Designing a minibinder against ribosomal protein uL22

How can a small helical protein hold on to a surface that mixes long, flexible, positively charged side chains with exposed backbone and a few nonpolar groups? This is the problem posed by a site on large ribosomal subunit protein uL22 from a Planctomycetota bacterium.

Target sequence: MEFRAIHRYAHISASKARPAADLIRGQDANSALLLLRGHPSRGAAFFRKVLESAIANAGQNEAVDVNTLRVADARVDGGPLVHGRQRFRSGTMGRAMPIRRRTAHLAVVLAEGGAPEPGKEKGK

Starting binder, with 90 residues and three helices: SYDGLMEFAREHLQQSRQYIETLPFSEEQKQKLFSVLDRLKEANEELIEAEKEQGELSEEELEAFDKRIDALEQEWMQLMAQFEEENANQ

Predicted complex (target, then binder):
Amino acid sequence: MEFRAIHRYAHISASKARPAADLIRGQDANSALLLLRGHPSRGAAFFRKVLESAIANAGQNEAVDVNTLRVADARVDGGPLVHGRQRFRSGTMGRAMPIRRRTAHLAVVLAEGGAPEPGKEKGK
Amino acid sequence: SYDGLMEFAREHLQQSRQYIETLPFSEEQKQKLFSVLDRLKEANEELIEAEKEQGELSEEELEAFDKRIDALEQEWMQLMAQFEEENANQ
Repeated sequence: MEFRAIHRYAHISASKARPAADLIRGQDANSALLLLRGHPSRGAAFFRKVLESAIANAGQNEAVDVNTLRVADARVDGGPLVHGRQRFRSGTMGRAMPIRRRTAHLAVVLAEGGAPEPGKEKGK
Repeated sequence: SYDGLMEFAREHLQQSRQYIETLPFSEEQKQKLFSVLDRLKEANEELIEAEKEQGELSEEELEAFDKRIDALEQEWMQLMAQFEEENANQ
């Protein structure tokens, strides 16, 4: 069973968020939280929020032990280039601007089953 | 909300500060890391306050904050790598 969270239109470029995604991909959820805490970047702050949301979503299911969750995927998708070169406007309208503006969509997928290590064939 | 963003940014850097306290680094090494965290905190707070007052920042304003924050994050990564290596050699 998988549990997901996404933060859309985060005020960070995809290239600046990707190191945090790479840091946590494949880690157990508790280790991923610790790694993000020790990294003071905006990307780590955003991914910690997304990861906490995914854990909270999983925790709503009584059959799930959140301490066994693993980060199955952590993704960064570039947001639309809402910069002024492609769509021109005065800049009076929210985040859609004629001025270059970088956003990213940040996603975390948690899966049950703990570590994907060779020892996961436990009981052999 | 901007108040929620400010609190989130402050909370995250406080967790990073707490994490530094657990590291097997000298007090001098920790103070250098704390200095970087303080400057990151200031930059984050200035960005959030500017967004709160102006709504949408201009490209030039965002670029200036990005460059400042990127430099501080690079300094953090360099110090962490340096201190981890120094402690591994002891």

Nothing here is measured: the structures are predicted, and every statement about binding is inferred from them. Each step makes one or two substitutions in the template, meaning the best design so far, and is judged against it. Target residues are always marked as the target's, and all others belong to the binder.

Step 1. Problem: What happens when L47D puts an acid into helix 2? Solution: The predicted effect is negative, and the starting design remains the template. L47 has no consistent partner on the target, and the aspartate variant cannot be placed with confidence, so the contacts do not explain the loss.

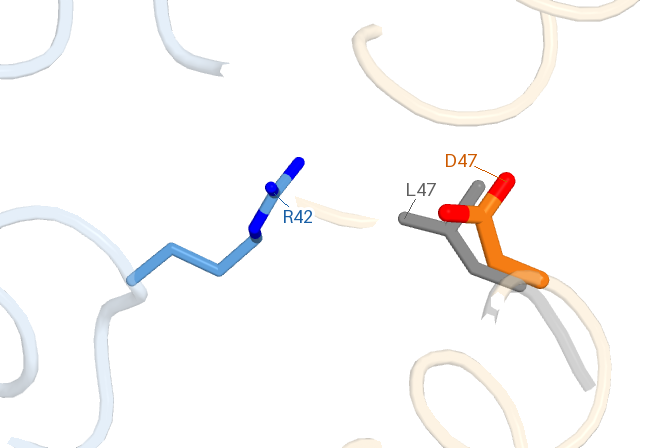
L47D overlaid on the template's pose near target R42, with the old side chain gray, the new one orange and the target blue. The close-ups each come from a single predicted structure, whose polar contacts are dashed; the text counts only contacts that most of the models share.

Step 2. Problem: How does the binder respond to H12F, an exchange of rings in helix 1? Solution: The substitution has a negative predicted effect and is dropped. H12 rests against target P40, A45 and R48, and hydrogen-bonds to target R48 and the backbone of target H39. Phenylalanine's ring can make neither bond, which may be why no reliable complex emerges.

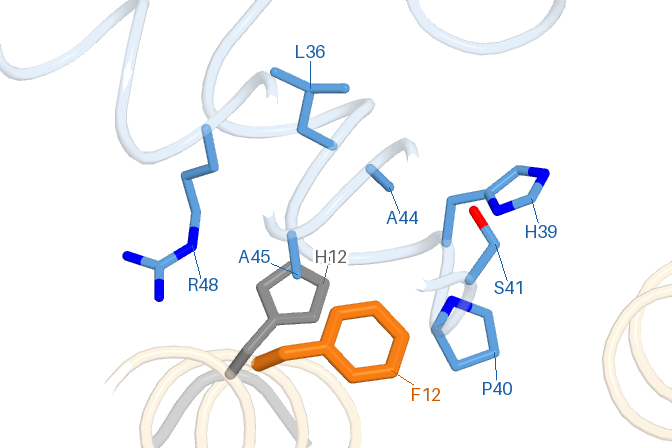
H12F overlaid on the template's pose, among target H39, P40, A45 and R48.

Step 3. Problem: What does E56Y do in the loop between helices 2 and 3? Solution: Its predicted effect is neutral, so the template stands. Glutamate has no regular contact here, whereas tyrosine lies against target R87 and I99. Elsewhere H12 gains target A44, and E73 loses its hydrogen bond to the backbone of target R42. The gains and the loss may offset each other.

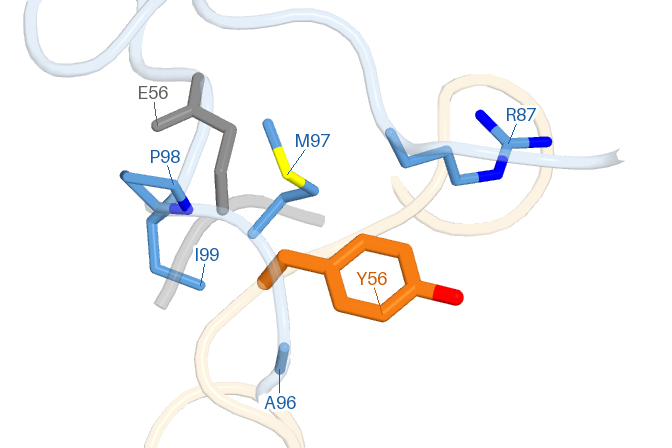
E56Y near target R87 and I99, with the old binder overlaid on the new pose.

Step 4. Problem: What if helix 1 carries H12Y, a ring with a hydroxyl group? Solution: The predicted effect is negative, and H12 stays. The variant has no dependable placement on the target. Tyrosine can form hydrogen bonds, but its hydroxyl sits much farther out than histidine's nitrogens, probably too far to reproduce their links to target H39 and R48.

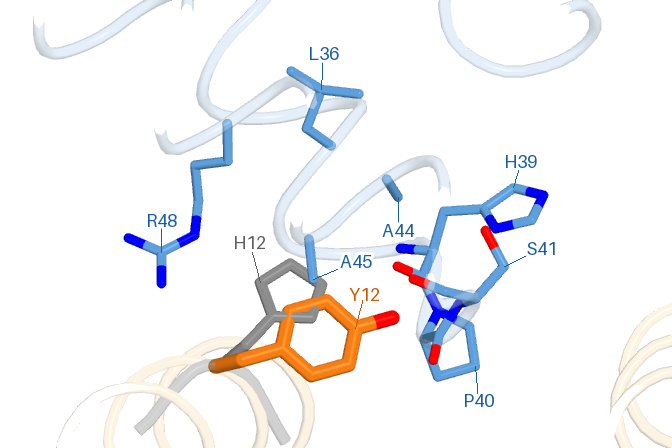
H12Y overlaid on the template's pose, with target L36, H39, P40 and R48.

Step 5. Problem: How does helix 1 fare with E11D+Q15I? Solution: The pair is neutral in its predicted effect and is not kept. The shorter acid preserves the salt bridge to target R48. Isoleucine gives up glutamine's hydrogen bonds to target R37 and R48 but still leans on that first arginine, while H12 picks up target A44. Those bonds appear dispensable in this combination.

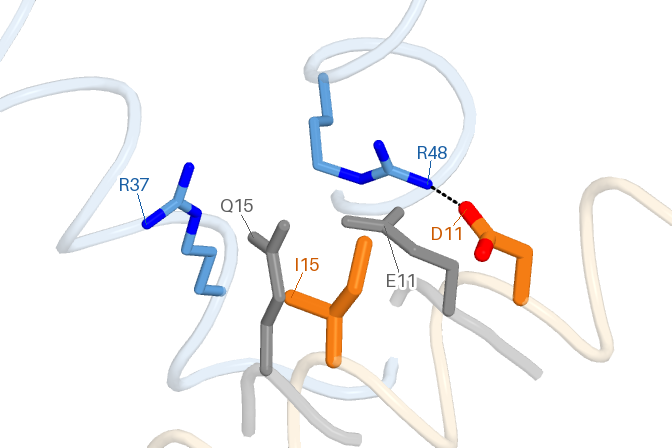
E11D+Q15I beside target R37 and R48.

Step 6. Problem: What comes of H12F+E73Q, which alters helices 1 and 3 together? Solution: A negative predicted effect leaves the template as it is. In the template, E73 touches target S41 and hydrogen-bonds to the backbone of target R42, but the variant's position is too uncertain to assign contacts. H12F is already unfavorable alone, so this says little about E73Q.

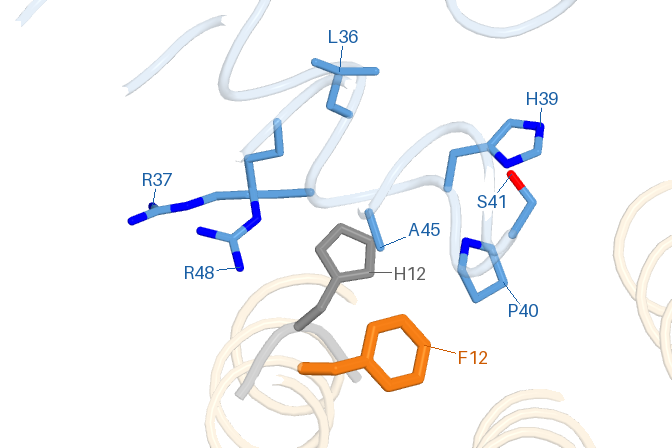
The H12F substitution of this pair, overlaid on the template's pose near target H39, P40, S41 and R48.

Step 7. Problem: What follows when E51G removes a side chain from helix 2? Solution: The effect is predicted to be negative, and E51 is retained. The glutamate makes no lasting contact in this template, yet without it the binder finds no convincing position. Glycine's flexibility may weaken the helix, though the contacts themselves offer no explanation.

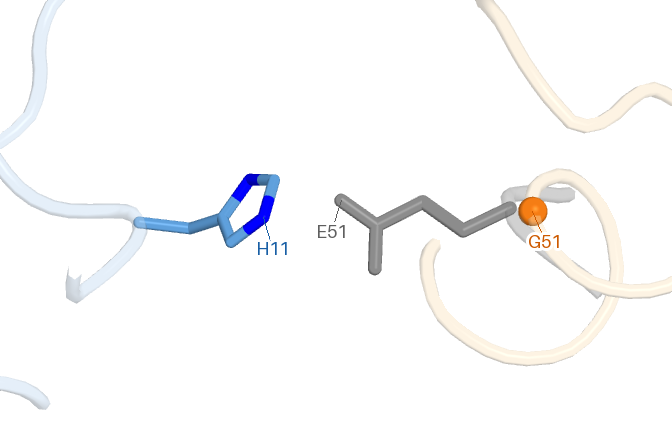
E51G overlaid on the template's pose near target H11.

Step 8. Problem: How does F8M, trading a ring for a flexible chain in helix 1, affect the design? Solution: The predicted effect is large and positive, and this variant becomes the template. F8 lies against target A45 and K49, while M8 lies against target F46 and K49. H12 adds contact with target A44 and D66 settles against target K16, although E73 loses its bond to the backbone of target R42. Methionine plausibly molds itself to this target helix better than a rigid ring can.

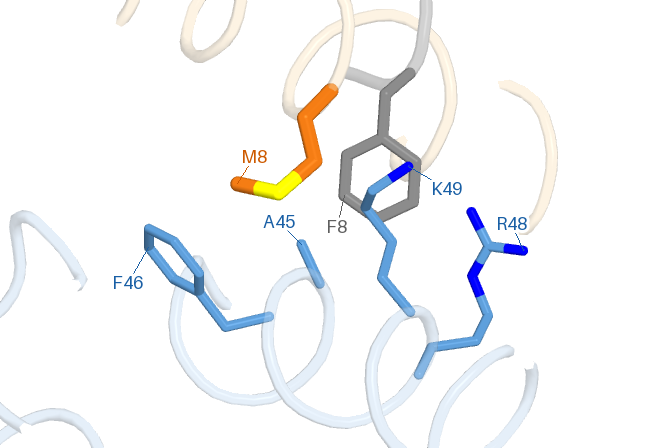
F8M among target A45, F46, R48 and K49.

Step 9. Problem: What does trimming one carbon from helix 1 with I20V do? Solution: It has a positive predicted effect, so V20 joins M8 in the template. Neither isoleucine nor valine keeps contact with the target, but L5 now meets target R42. The smaller side chain may let the helices settle differently, an indirect explanation that the contacts cannot confirm.

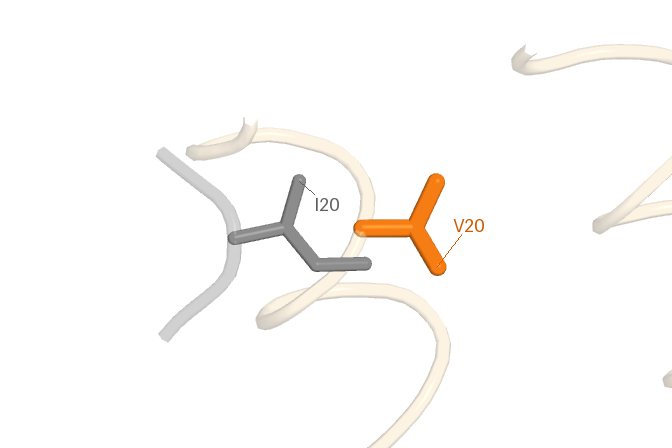
I20V, with no target residue close enough to be drawn.

Step 10. Problem: Where does H12M+D66Q, in helices 1 and 3, take the design? Solution: The predicted effect is strongly negative, and both substitutions are discarded. In this template H12 hydrogen-bonds to the backbone of target L36 and H39 as well as to target R48, while D66 rests on target K16. The variant yields no trustworthy complex. Losing histidine's bonds is a likely cause, consistent with H12F and H12Y, but D66Q may contribute.

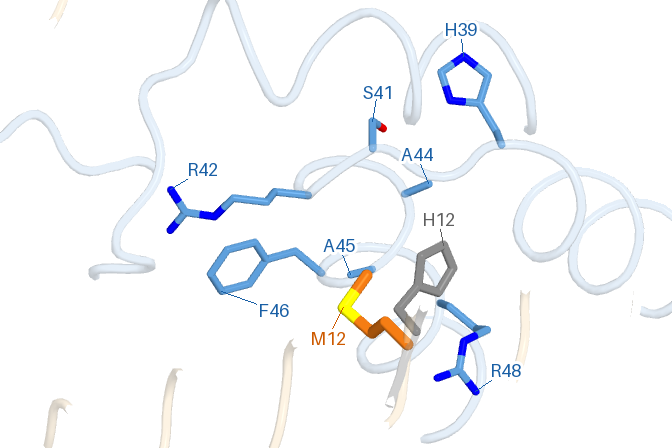
H12M overlaid on the template's pose, with target H39, A44, A45 and R48.

Step 11. Problem: How does E56I, a branched nonpolar residue in the binder's loop, compare? Solution: Its predicted effect is negative, so E56 stays. Glutamate now touches target I99. Isoleucine keeps that contact and adds target R87, but L5 parts from target R42. Tyrosine reaches the same two residues in step 3 without benefit, suggesting that covering this patch earns little.

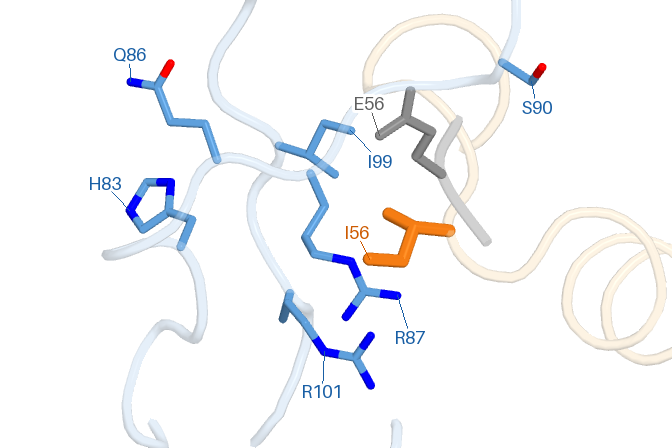
E56I near target H83, R87, I99 and R101.

Step 12. Problem: What results from L47D+E59R, which changes charges in helices 2 and 3? Solution: The predicted effect is positive, and both enter the template. L47 only grazes target R42, whereas D47 forms salt bridges with target R42 and R101. Position 59 stays peripheral, brushing target M97, I99 and R100 as glutamate and only target I99 as arginine. Y2 gains target H11, A9 replaces L5 against target R42, and N44 hydrogen-bonds to that arginine. The bridges are a plausible cause, but this step cannot separate the substitutions. L47D alone is unfavorable in step 1, so its value seems to depend on the surrounding sequence.

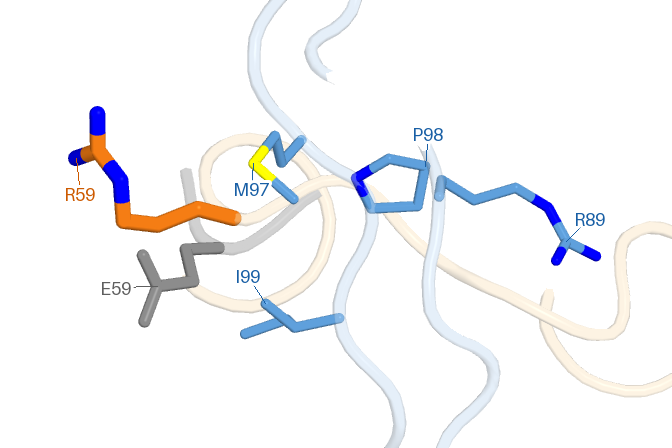
E59R near target R89, M97, P98 and I99.

Step 13. Problem: What does E11D do by itself in helix 1? Solution: The predicted effect is negligible, and the template keeps E11. Either acid forms the salt bridge with target R48, while I48 takes over from A9 against target R42. As step 5 suggests, this charge pair seems to tolerate a shorter side chain, perhaps because arginine is flexible.

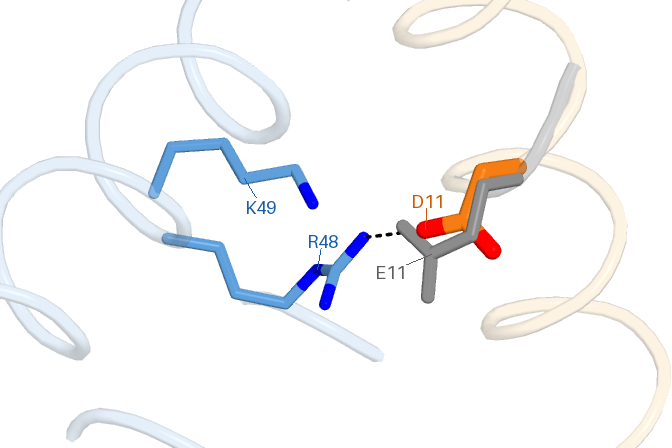
E11D beside target R48 and K49.

Step 14. Problem: What happens when R59I takes a positive charge off helix 3? Solution: With a neutral predicted effect, the template is unchanged. Arginine only skims target I99, and isoleucine has no persistent contact. Arginine itself therefore seems unnecessary for the gain in step 12, although removing the original glutamate could still matter.

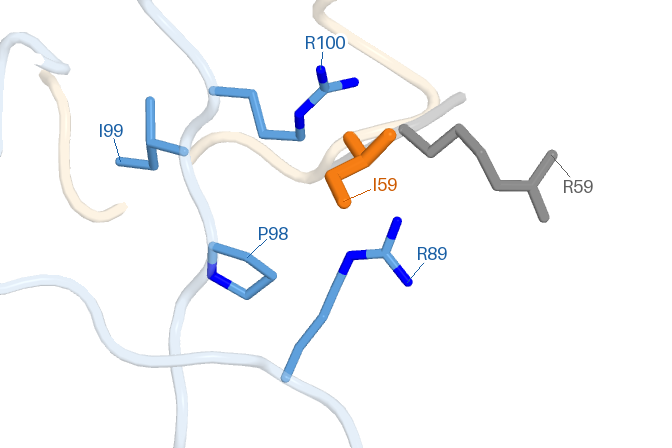
R59I near target R89, P98, I99 and R100.

Step 15. Problem: How do helices 2 and 3 respond to E51K+D70N? Solution: The pair has a large negative predicted effect and is set aside. In the template, E51 now forms a salt bridge with target R101, and D70 forms one with target K16. The variant cannot be positioned reliably. Reversing one charge and erasing the other probably spoils the match to this basic surface, but the share of each is unknown.

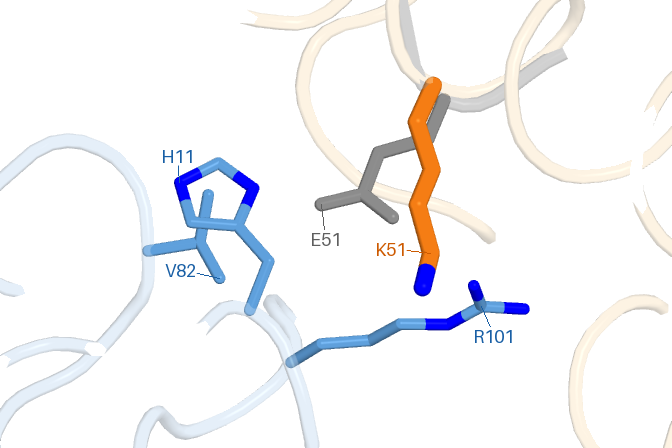
E51K overlaid on the template's pose, with target H11, V82 and R101.

Step 16. Problem: What if D47L returns leucine to helix 2? Solution: The predicted effect is negative, so D47 remains. Its bridges to target R42 and R101 give way to a glancing touch on the former. A9 and N44 also lose their hold on target R42, and E51 loses its bridge to target R101. This single substitution shows that aspartate contributes in this template, apparently by organizing its neighbors as well.

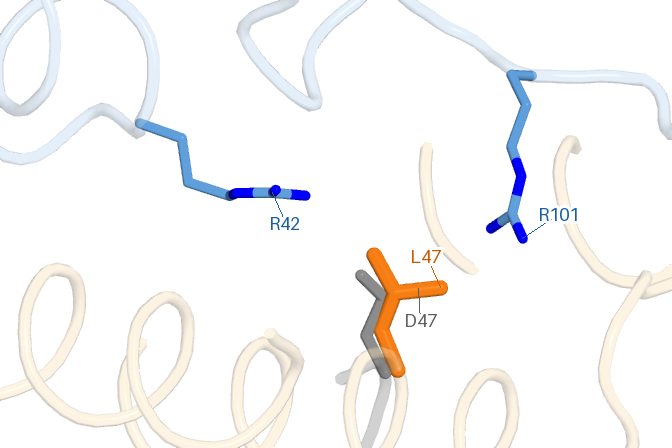
D47L beside target R42 and R101.

Step 17. Problem: What does Q15D+Y19W, an acid and a larger ring, bring to helix 1? Solution: Together they have a negative predicted effect, and neither is kept. Q15 hydrogen-bonds to target R37 and rests on target R48. D15 keeps both partners, the first through a backbone hydrogen bond, and adds a salt bridge to the second. Tryptophan covers target R37 and G38 as tyrosine does, and M77 gains target H39. However, H12 loses both its bond and its packing with target R48. The new acid may draw that arginine away, though tryptophan's role is not isolated.

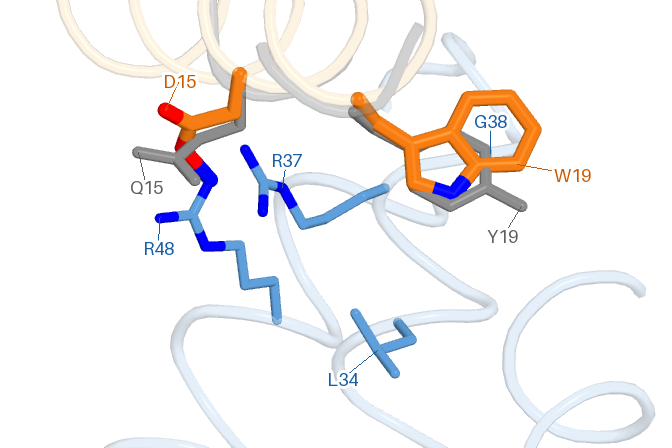
Q15D+Y19W with target L34, R37, G38 and R48.

Step 18. Problem: How does L62Y, an aromatic substitution in helix 3, fare? Solution: Its predicted effect is neutral, and L62 is retained. Leucine sits against target I99, and tyrosine against target R102. The salt bridges of D47 and E51 shift from target R101 to target R102, and E51 adds a hydrogen bond to target H11. One arginine apparently serves about as well as its neighbor.

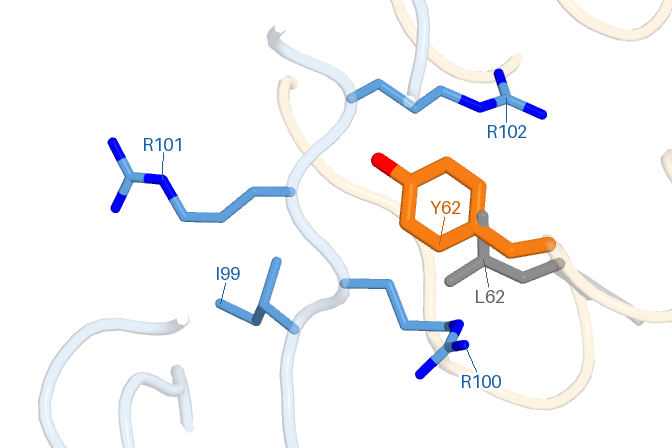
L62Y near target I99, R100, R101 and R102.

Step 19. Problem: What does the extra methyl group of S16T do in helix 1? Solution: The predicted effect is essentially nil, so S16 stays. Both residues hydrogen-bond to the backbone of target R37, and threonine also touches target G38. G55 gains a backbone hydrogen bond to target R100, and I48 replaces A9 against target R42. The shared hydroxyl may be what counts, since the added contacts bring no clear benefit.

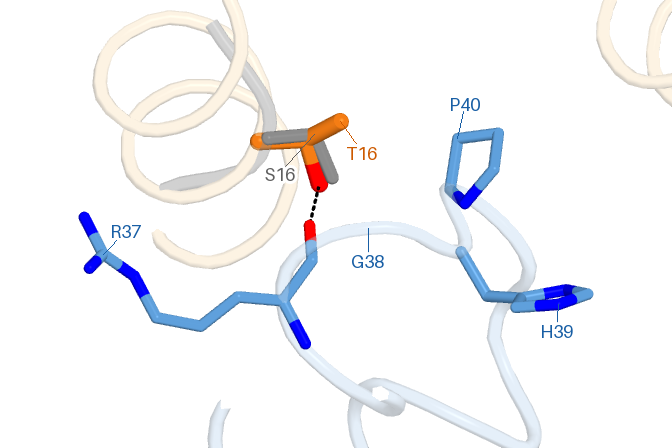
S16T beside target R37, G38, H39 and P40.

The best design of the series carries F8M+I20V+L47D+E59R. It ranks far above the start, and its interface is predicted with confidence.

Final sequence: SYDGLMEMAREHLQQSRQYVETLPFSEEQKQKLFSVLDRLKEANEEDIEAEKEQGELSREELEAFDKRIDALEQEWMQLMAQFEEENANQ

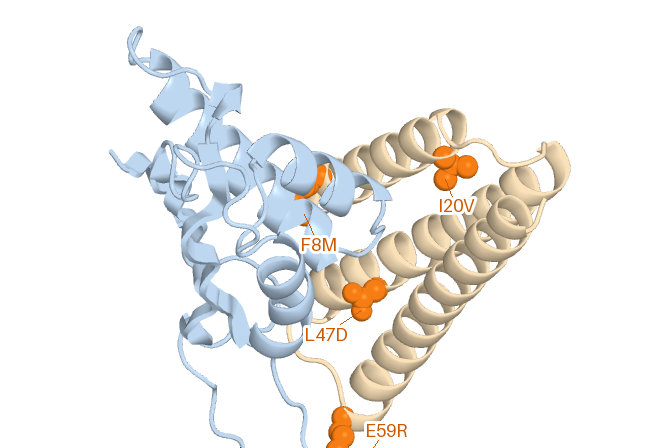
The whole final complex, with the target pale blue, the binder pale orange and the side chains that differ from the start as orange spheres.

What, then, does this target want from a binder? The predictions favor histidine at position 12, where a compact polar ring bonds to target R48 and the backbone of target L36 and H39. They prefer flexible methionine to phenylalanine at position 8, against target A45, F46 and K49. Nearby, either acid serves at position 11, and serine or threonine at 16. L13, L37, L40 and W76 surround target P40 with nonpolar surface, although no step tests them.

The predictions also favor acids facing the target's basic residues: D47 toward target R42 and R101, E51 toward target R101, and D70 toward target K16. Placement and context matter, since D47 helps only in the later sequence, and an extra acid at position 15, paired with W19, is unfavorable. Away from the interface, valine is preferred to isoleucine at position 20. The changes to avoid, by these predictions, are replacing H12, putting glycine at 51 or isoleucine at 56, and removing the acids at 51 and 70 together.